# Reading a nanobody interface with a YokE-like PH domain

The target is a YokE-like PH domain-containing protein from Bacillota, possibly a single domain of it: MQVDINHPVIAISASLKFFQLQTVSGQLILLDDRIIFKSLETMQIGNIKETFLFTDIKSLKTGFSLSPFRITIMDHDGETWIFDQVHRKDAKKFVELYHAIT

The starting binder is this nanobody: DVQLVESGGGLVQAGGSLRLSCAASGFTFSRKRMYWGRQAPGKGREWVSGIGTEPDSTAYASSVKGRFTISRDNAKNTLYLQMNNLKPEDTALYYCARNGGGWIDVDDIKYWGQGTQVTVSS

In silico complex, binder last:
Amino acid sequence: MQVDINHPVIAISASLKFFQLQTVSGQLILLDDRIIFKSLETMQIGNIKETFLFTDIKSLKTGFSLSPFRITIMDHDGETWIFDQVHRKDAKKFVELYHAIT
Amino acid sequence: DVQLVESGGGLVQAGGSLRLSCAASGFTFSRKRMYWGRQAPGKGREWVSGIGTEPDSTAYASSVKGRFTISRDNAKNTLYLQMNNLKPEDTALYYCARNGGGWIDVDDIKYWGQGTQVTVSS
């Protein structure tokens, strides 16, 4: 399955809480049918990548309790992915565009 | 029904290697983050390693980093743990696990297997 992450609907900076003690900075990328998280590229560090097909997403929300903002993706089994360190305007725009597509 | 069945444990000398396997069924394996945990005698359960839905997305407890390698074969619905340079303190019941919901940590694990025993002699 090929995707064109070079022509996203929007791409924003975010830090994924990958596991409880492991936070990874990168980009959260909205495409036409999925969301991709991709960690910052380095020559010496492996890449963290997570893909969320829209059909696998139960909810996508922003949080108000933290500054910067947070985006939370929940799948249909209730498992959550938390993206921290999101600028307020980016979080708002990302969620608005996601709902406009879906 | 979610089922996780571990295998590959045994008795091994310090410095040796073992490869654990976990056969998964009853859910879409490729779409779930998976974990290895362990429980040594007289201790609570300890998170060992996790792997994301993408096979290259891995994380390790500091006590095993550089010695253990988690991997997955999504076509075979199987999770693996390659354990190298084993130490007596690695002796434990090892179990694979899947998060049932919520934030990922040891306390959020809802589904785990019966475990496979690893015993490392000095």

Residues are numbered sequentially along each chain, not by an antibody scheme. All structures and outcomes here are computed rather than measured, and each change in binding reflects how a structure predictor rates that variant's interface.

The site lies mostly on the target's strands. At the start, the binder's CDR1 faces an acidic patch formed by target Asp75, Asp77 and Glu79. CDR2 lies against target Phe18, Lys49 and Glu50, while CDR3 reaches target Phe19, Gln20 and Thr80. Each variant is made from the best design so far, called the incumbent.

## The rim around target Phe18 and Phe19

What does S57E do in CDR2? It scores below the incumbent. Binder Ser57 rests against target Phe18 and Ile48 and hydrogen-bonds to the backbone of Lys49, whereas the glutamate variant cannot be placed reliably. A negative charge may be unwelcome between hydrophobic side chains and target Glu50.

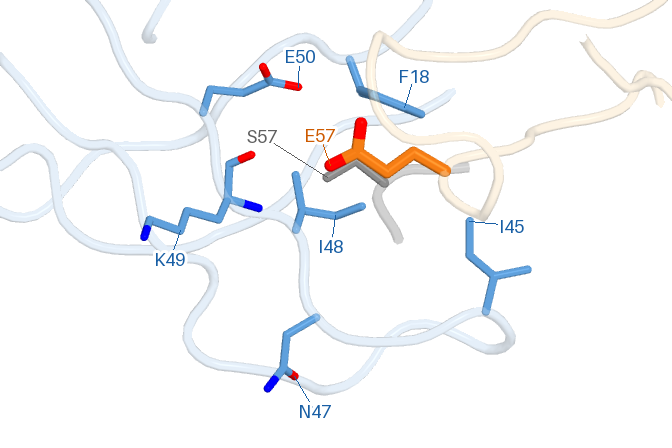
S57E is shown with the old side chain in gray, the new one in orange, and target residues including Phe18, Ile48, Lys49 and Glu50 in blue. In every panel, a dashed line is a polar contact in that particular model; the text goes by what most predictions agree on, which may be fewer bonds.

How does Y35L in CDR1 fare together with G100P in CDR3? The pair is predicted to be harmless but no improvement, so the incumbent stays. Binder Tyr35 leans on target Phe19, and leucine has no steady contact there. Binder Gly100 only grazes target Asp77, while Pro100 forms a backbone hydrogen bond with target Thr80. The edits may offset each other, or both may matter little.

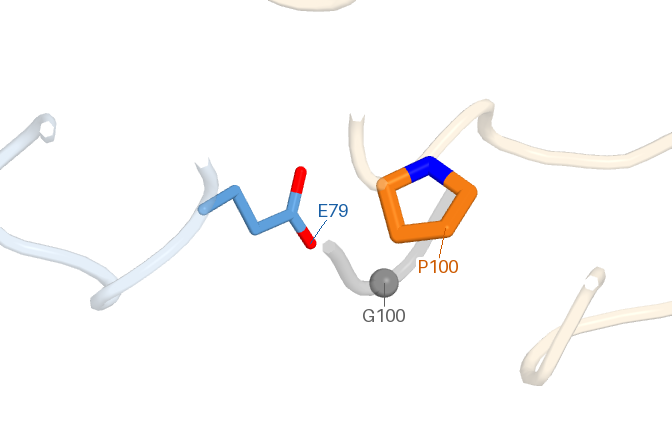
G100P appears beside target Glu79, with the old binder laid onto the new pose.

What happens with S57F in CDR2? This edit is predicted to be helpful, and the variant becomes the incumbent. Binder Phe57 gives up serine's hydrogen bond but spreads across target Leu16, Phe18, Val24, Lys49 and Glu50. Next door, binder Asp56 gains a salt bridge to target Lys49. The ring probably covers a hydrophobic patch that serine leaves exposed.

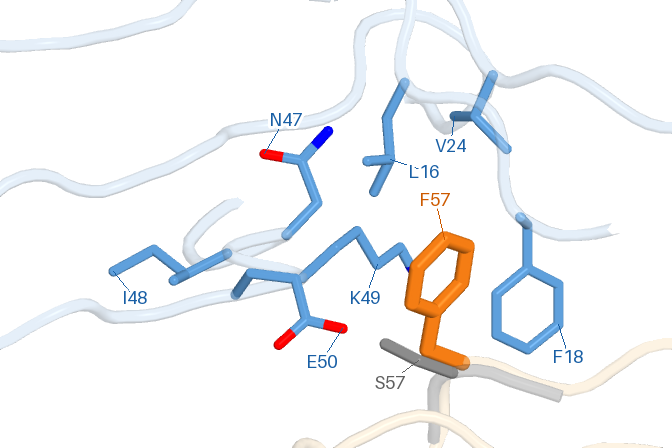
S57F is shown among target Leu16, Phe18, Val24, Lys49 and Glu50.

## The surfaces facing CDR1 and CDR2

What comes of combining K32N in CDR1 with G50H in CDR2? The variant scores far below the incumbent and has no dependable pose. Binder Lys32 forms salt bridges with target Asp75, Asp77 and Glu79, which neutral asparagine cannot do. Binder Gly50 just brushes target Phe18, where histidine might be crowded. Either edit could be responsible.

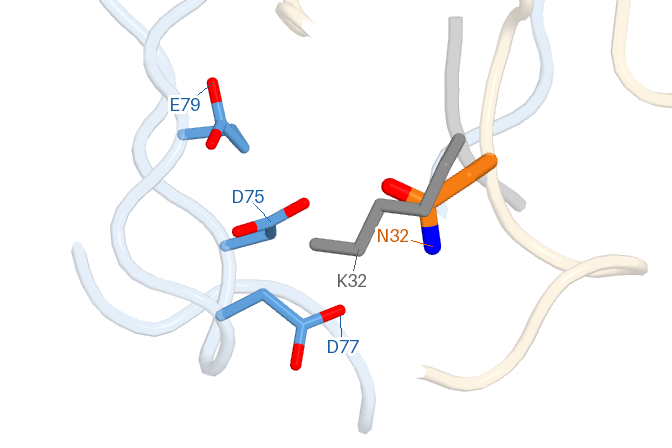
K32N is shown with target Asp75, Asp77 and Glu79.

And R33V, one position along CDR1? It is predicted to be very harmful. Binder Arg33 lies against target Trp81, forms a salt bridge with Glu79 and hydrogen-bonds to the backbone of Thr80. The valine variant yields no trustworthy complex, plausibly because a short hydrocarbon has neither the reach nor the charge for that work.

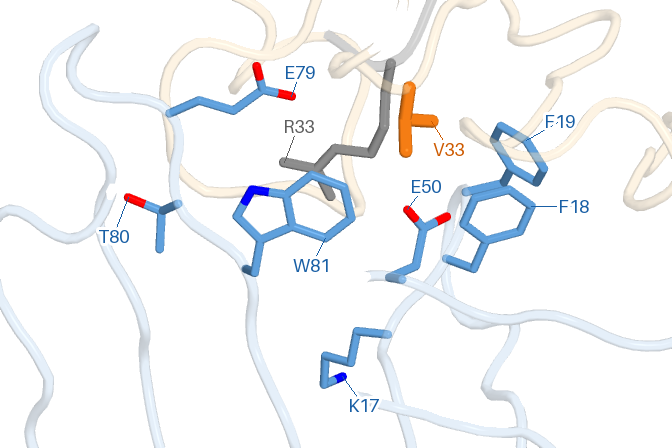
R33V is shown with target Phe19, Glu79, Thr80 and Trp81.

Does F57I in CDR2 make a difference? It does, scoring below the incumbent. Binder Ile57 still touches target Phe18 and Lys49 but loses phenylalanine's contacts with Leu16, Val24 and Glu50. Hydrophobicity alone seems insufficient, and a broad, flat ring appears to fit this patch better than a branched chain.

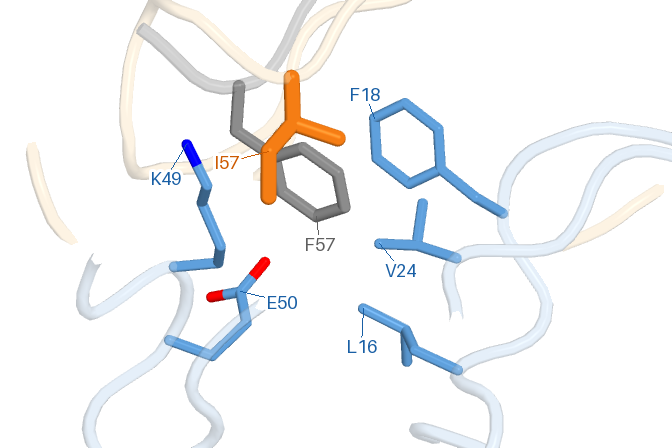
F57I is shown against target Leu16, Phe18, Val24, Lys49 and Glu50.

What about G52D, also in CDR2? This variant falls far below the incumbent. Binder Gly52 sits just within reach of target Phe18 and Glu50, and with aspartate the binder's placement becomes uncertain. Crowding, repulsion from target Glu50 or lost backbone freedom could each explain it. A position with little contact is not necessarily free to change.

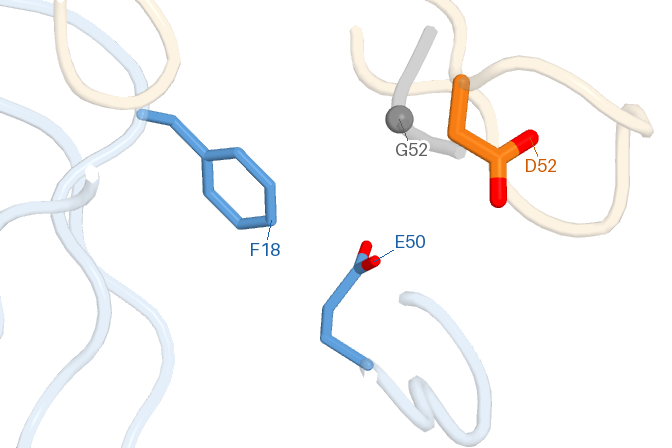
G52D is shown near target Phe18 and Glu50.

## CDR3 and the region around target Glu79

How do R98T and G102L behave together in CDR3? They are predicted to be helpful, and both are carried forward. Binder Arg98 only skims target Asp77, and Thr98 has no lasting contact. Binder Gly102 hardly meets target Thr80, whereas Leu102 settles against target Lys17 and Phe18 and pairs its backbone with that of Gln20.

The pose also shifts: binder Tyr35 gains a hydrogen bond to target Glu79, and binder Trp103 leaves target Lys17 and Ile82. The leucine's packing is a tempting explanation, but neither edit is tested alone.

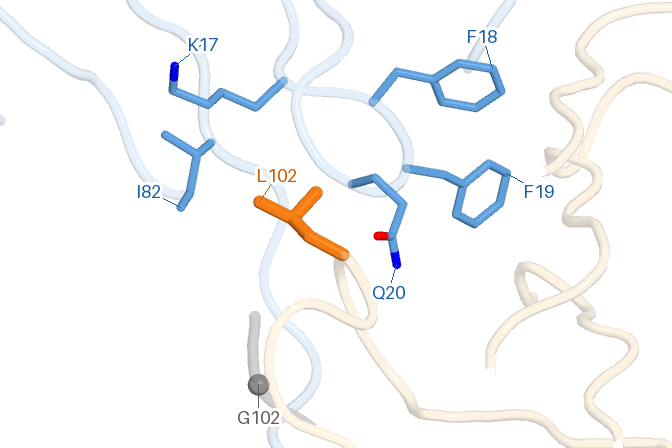
G102L is shown with target Lys17, Phe18, Phe19, Gln20 and Ile82, with the old binder laid onto the new pose.

What follows from N99E and W103S in the same loop? The result is far below the incumbent, with no convincing pose. Before the edits, binder Asn99 touches target Glu79 and hydrogen-bonds to the backbone of Asp77, while the backbone of binder Trp103 bonds to target Gln20. Glutamate may be repelled by the acidic patch, and removing the large ring may unsettle the loop.

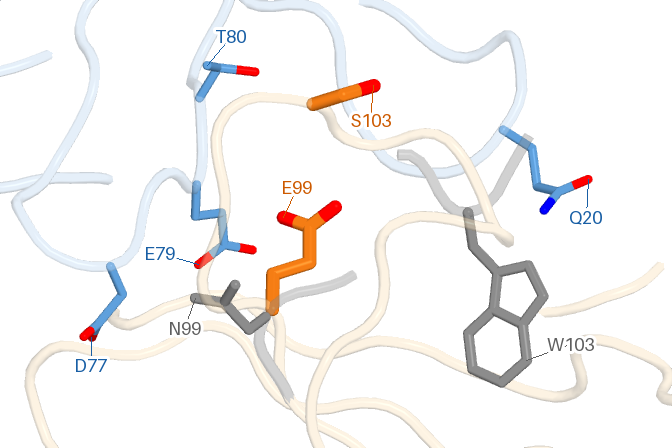
N99E and W103S are shown with target Gln20, Asp77, Glu79 and Thr80, with the variant laid onto the earlier design's pose.

Back in CDR1, what does R33F do? The prediction is that it is very harmful. Binder Arg33 now touches target Phe19 as well as Glu79, Thr80 and Trp81, and the phenylalanine variant cannot be positioned with confidence. A ring might suit the aromatic neighbors, but it offers no salt bridge or side-chain hydrogen bond, which suggests that bulk cannot replace arginine's polar tip.

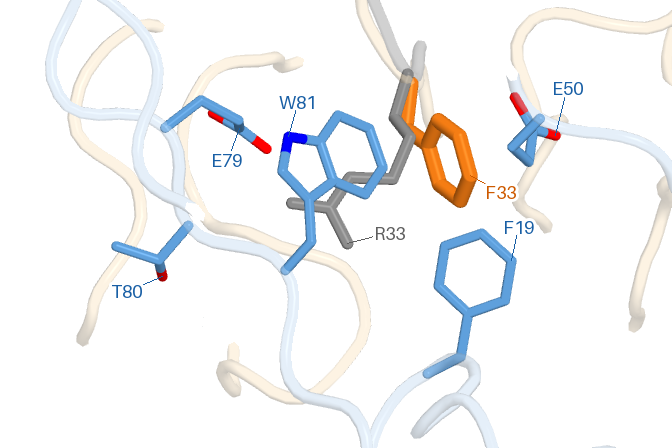
R33F is shown with target Phe19, Glu79, Thr80 and Trp81.

What if R33N in CDR1 is paired with L102G in CDR3? This variant scores far below the incumbent and lacks a reliable pose. Asparagine is polar, but probably too short to replace binder Arg33, and it has no charge to pair with target Glu79. Glycine removes the side chain that rests on target Lys17 and Phe18. The other edits at binder position 33 make R33N a likely contributor, though its share is unknown.

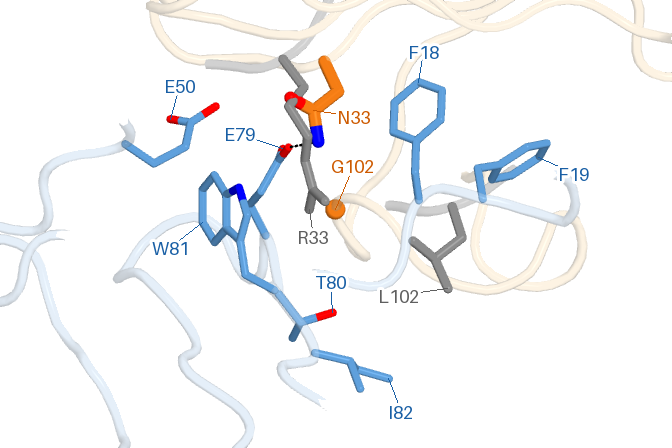
R33N and L102G are shown with target Phe18, Phe19, Glu79, Thr80, Trp81 and Ile82.

## Beside target Lys49 and Phe19

How does the binder's CDR2 take D56W? The edit is predicted to be very harmful. Binder Asp56 forms a salt bridge with target Lys49, while Trp56 instead lies along target Ile45, Gly46, Asn47 and Ile48. Binder Phe57 also slips from target Lys49 to Ile48. The added packing apparently does not repay the lost charge pair and the disturbance nearby.

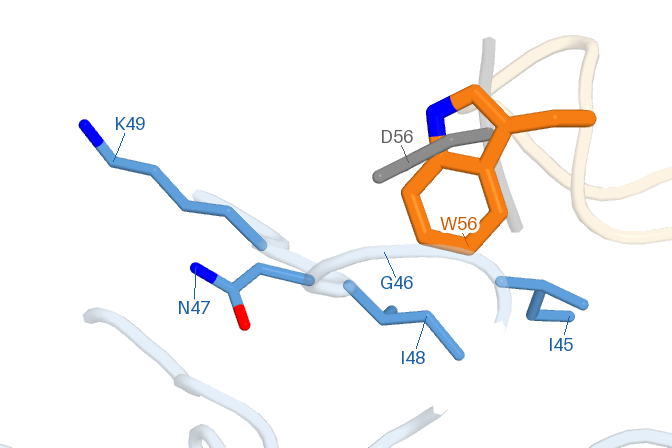
D56W is shown beside target Ile45, Gly46, Asn47, Ile48 and Lys49.

What is the effect of Y35A in CDR1? It scores above the incumbent and takes its place. Binder Tyr35 contacts target Phe19 and hydrogen-bonds to Glu79, whereas Ala35 scarcely reaches Phe19, so the local contacts do not explain the gain.

Elsewhere, binder Lys32 gains packing against target Glu79, the backbone of binder Gly100 bonds to that same glutamate, and binder Leu102 trades target Lys17 for Thr80. The small side chain may give CDR3 room to settle. Leucine at position 35 would free less room, though its earlier neutral result is entangled with G100P.

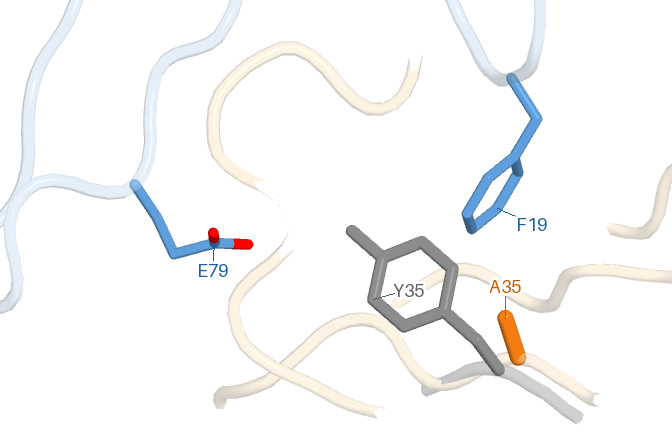
Y35A is shown with target Phe19 and Glu79.

## Contacts along CDR2 and CDR3

Where do E54Y in CDR2 and W103V in CDR3 leave the design? They put it far below the incumbent, without a dependable pose. Binder Glu54 lies against target Lys49. Binder Trp103 by now touches target Phe19, hydrogen-bonds to Glu79 and holds Gln20 through its backbone. The variant removes both a negative charge near a lysine and a hydrogen-bonding ring, and their effects cannot be separated.

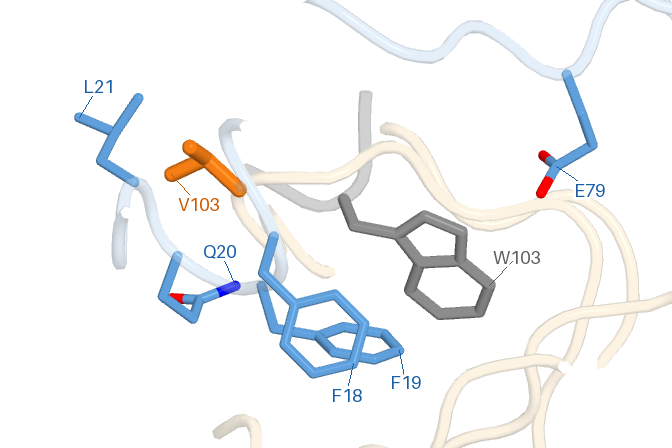
W103V is shown with target Phe19, Gln20 and Glu79, with the variant laid onto the earlier design's pose.

What about W103F on its own? It is predicted to be harmful. Binder Phe103 only grazes target Phe19 and Glu79, and the backbones of binder Gly100 and Gly101 lose their bonds to that glutamate. Phenylalanine is smaller than tryptophan and lacks its ring NH, so both size and hydrogen bonding may count here.

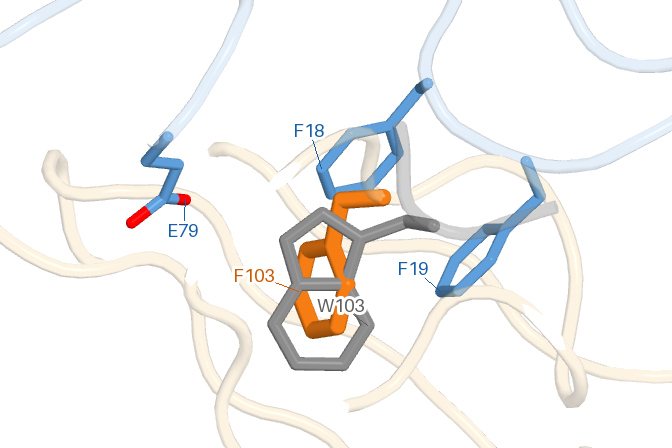
W103F is shown with target Phe18, Phe19 and Glu79.

How does F57S, which restores the original CDR2 residue, fare in this setting? It scores below the incumbent. Binder Ser57 recovers its contact with target Ile48 and its bond to the Lys49 backbone, but gives up Leu16, Val24 and Glu50. The salt bridge from binder Asp56 to target Lys49 disappears too. This mirrors S57F and supports the idea that the ring both covers the patch and helps position its neighbor.

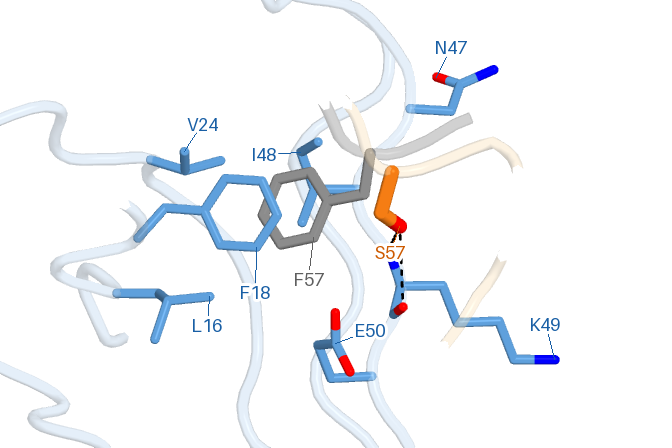
F57S is shown with target Leu16, Phe18, Val24, Ile48, Lys49 and Glu50.

What does N99S do in CDR3? This edit is predicted to be harmful. Binder Asn99 rests against target Glu79, while Ser99 keeps no steady contact, and binder Gly100 loses its backbone bond to the same glutamate. Asparagine's extra length may help brace the loop against the acidic patch.

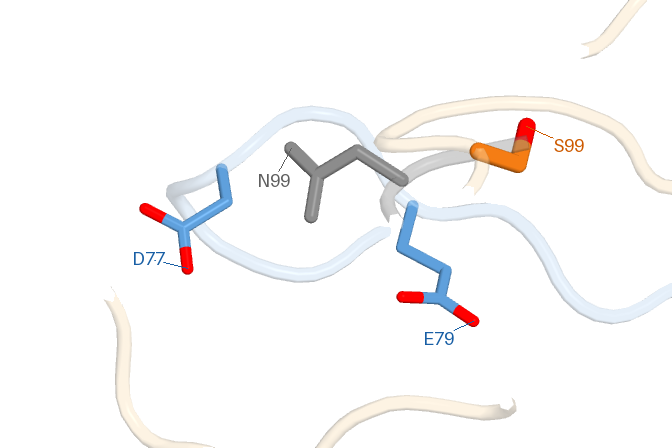
N99S is shown near target Asp77 and Glu79.

## The whole interface

The best design carries Y35A, S57F, R98T and G102L: DVQLVESGGGLVQAGGSLRLSCAASGFTFSRKRMAWGRQAPGKGREWVSGIGTEPDFTAYASSVKGRFTISRDNAKNTLYLQMNNLKPEDTALYYCATNGGLWIDVDDIKYWGQGTQVTVSS

It scores far above the starting nanobody, although its predicted interface is only moderately confident.

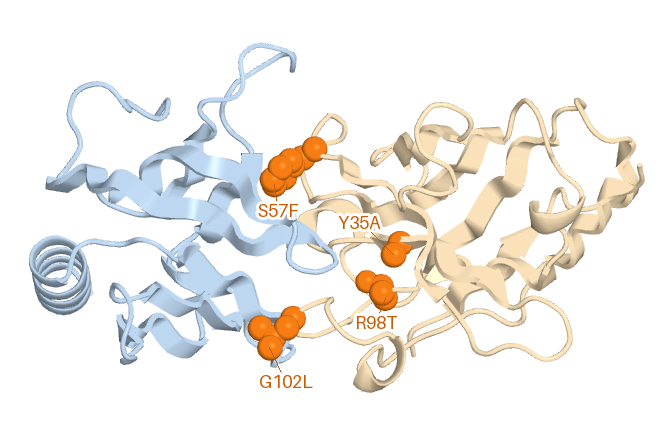
The final complex is shown with the target in pale blue, the binder in pale orange and the side chains that differ from the start as orange spheres.

At the target's acidic patch, the predictions favor positive charge. The clearest case is binder Arg33, which pairs with target Glu79 while reaching Thr80 and Trp81. Binder Lys32 probably helps at target Asp75 and Asp77, though it is changed only alongside another edit. In CDR2, they favor a broad aromatic side chain at binder position 57 over target Leu16, Phe18 and Val24, an aspartate at binder position 56 for target Lys49, and glycine at binder position 52.

In CDR3, the predictions favor Asn99 and Trp103, within a loop whose backbone bonds to target Glu79 and Gln20. Binder Leu102, which ends up against target Thr80 and Ile82, is favored together with binder Thr98. At position 35 in CDR1, alanine is preferred to tyrosine.

They disfavor acidic side chains at binder positions 52 and 57, hydrophobic replacements for Arg33, smaller residues at positions 99 and 103, and trading the salt bridge at position 56 for bulky packing.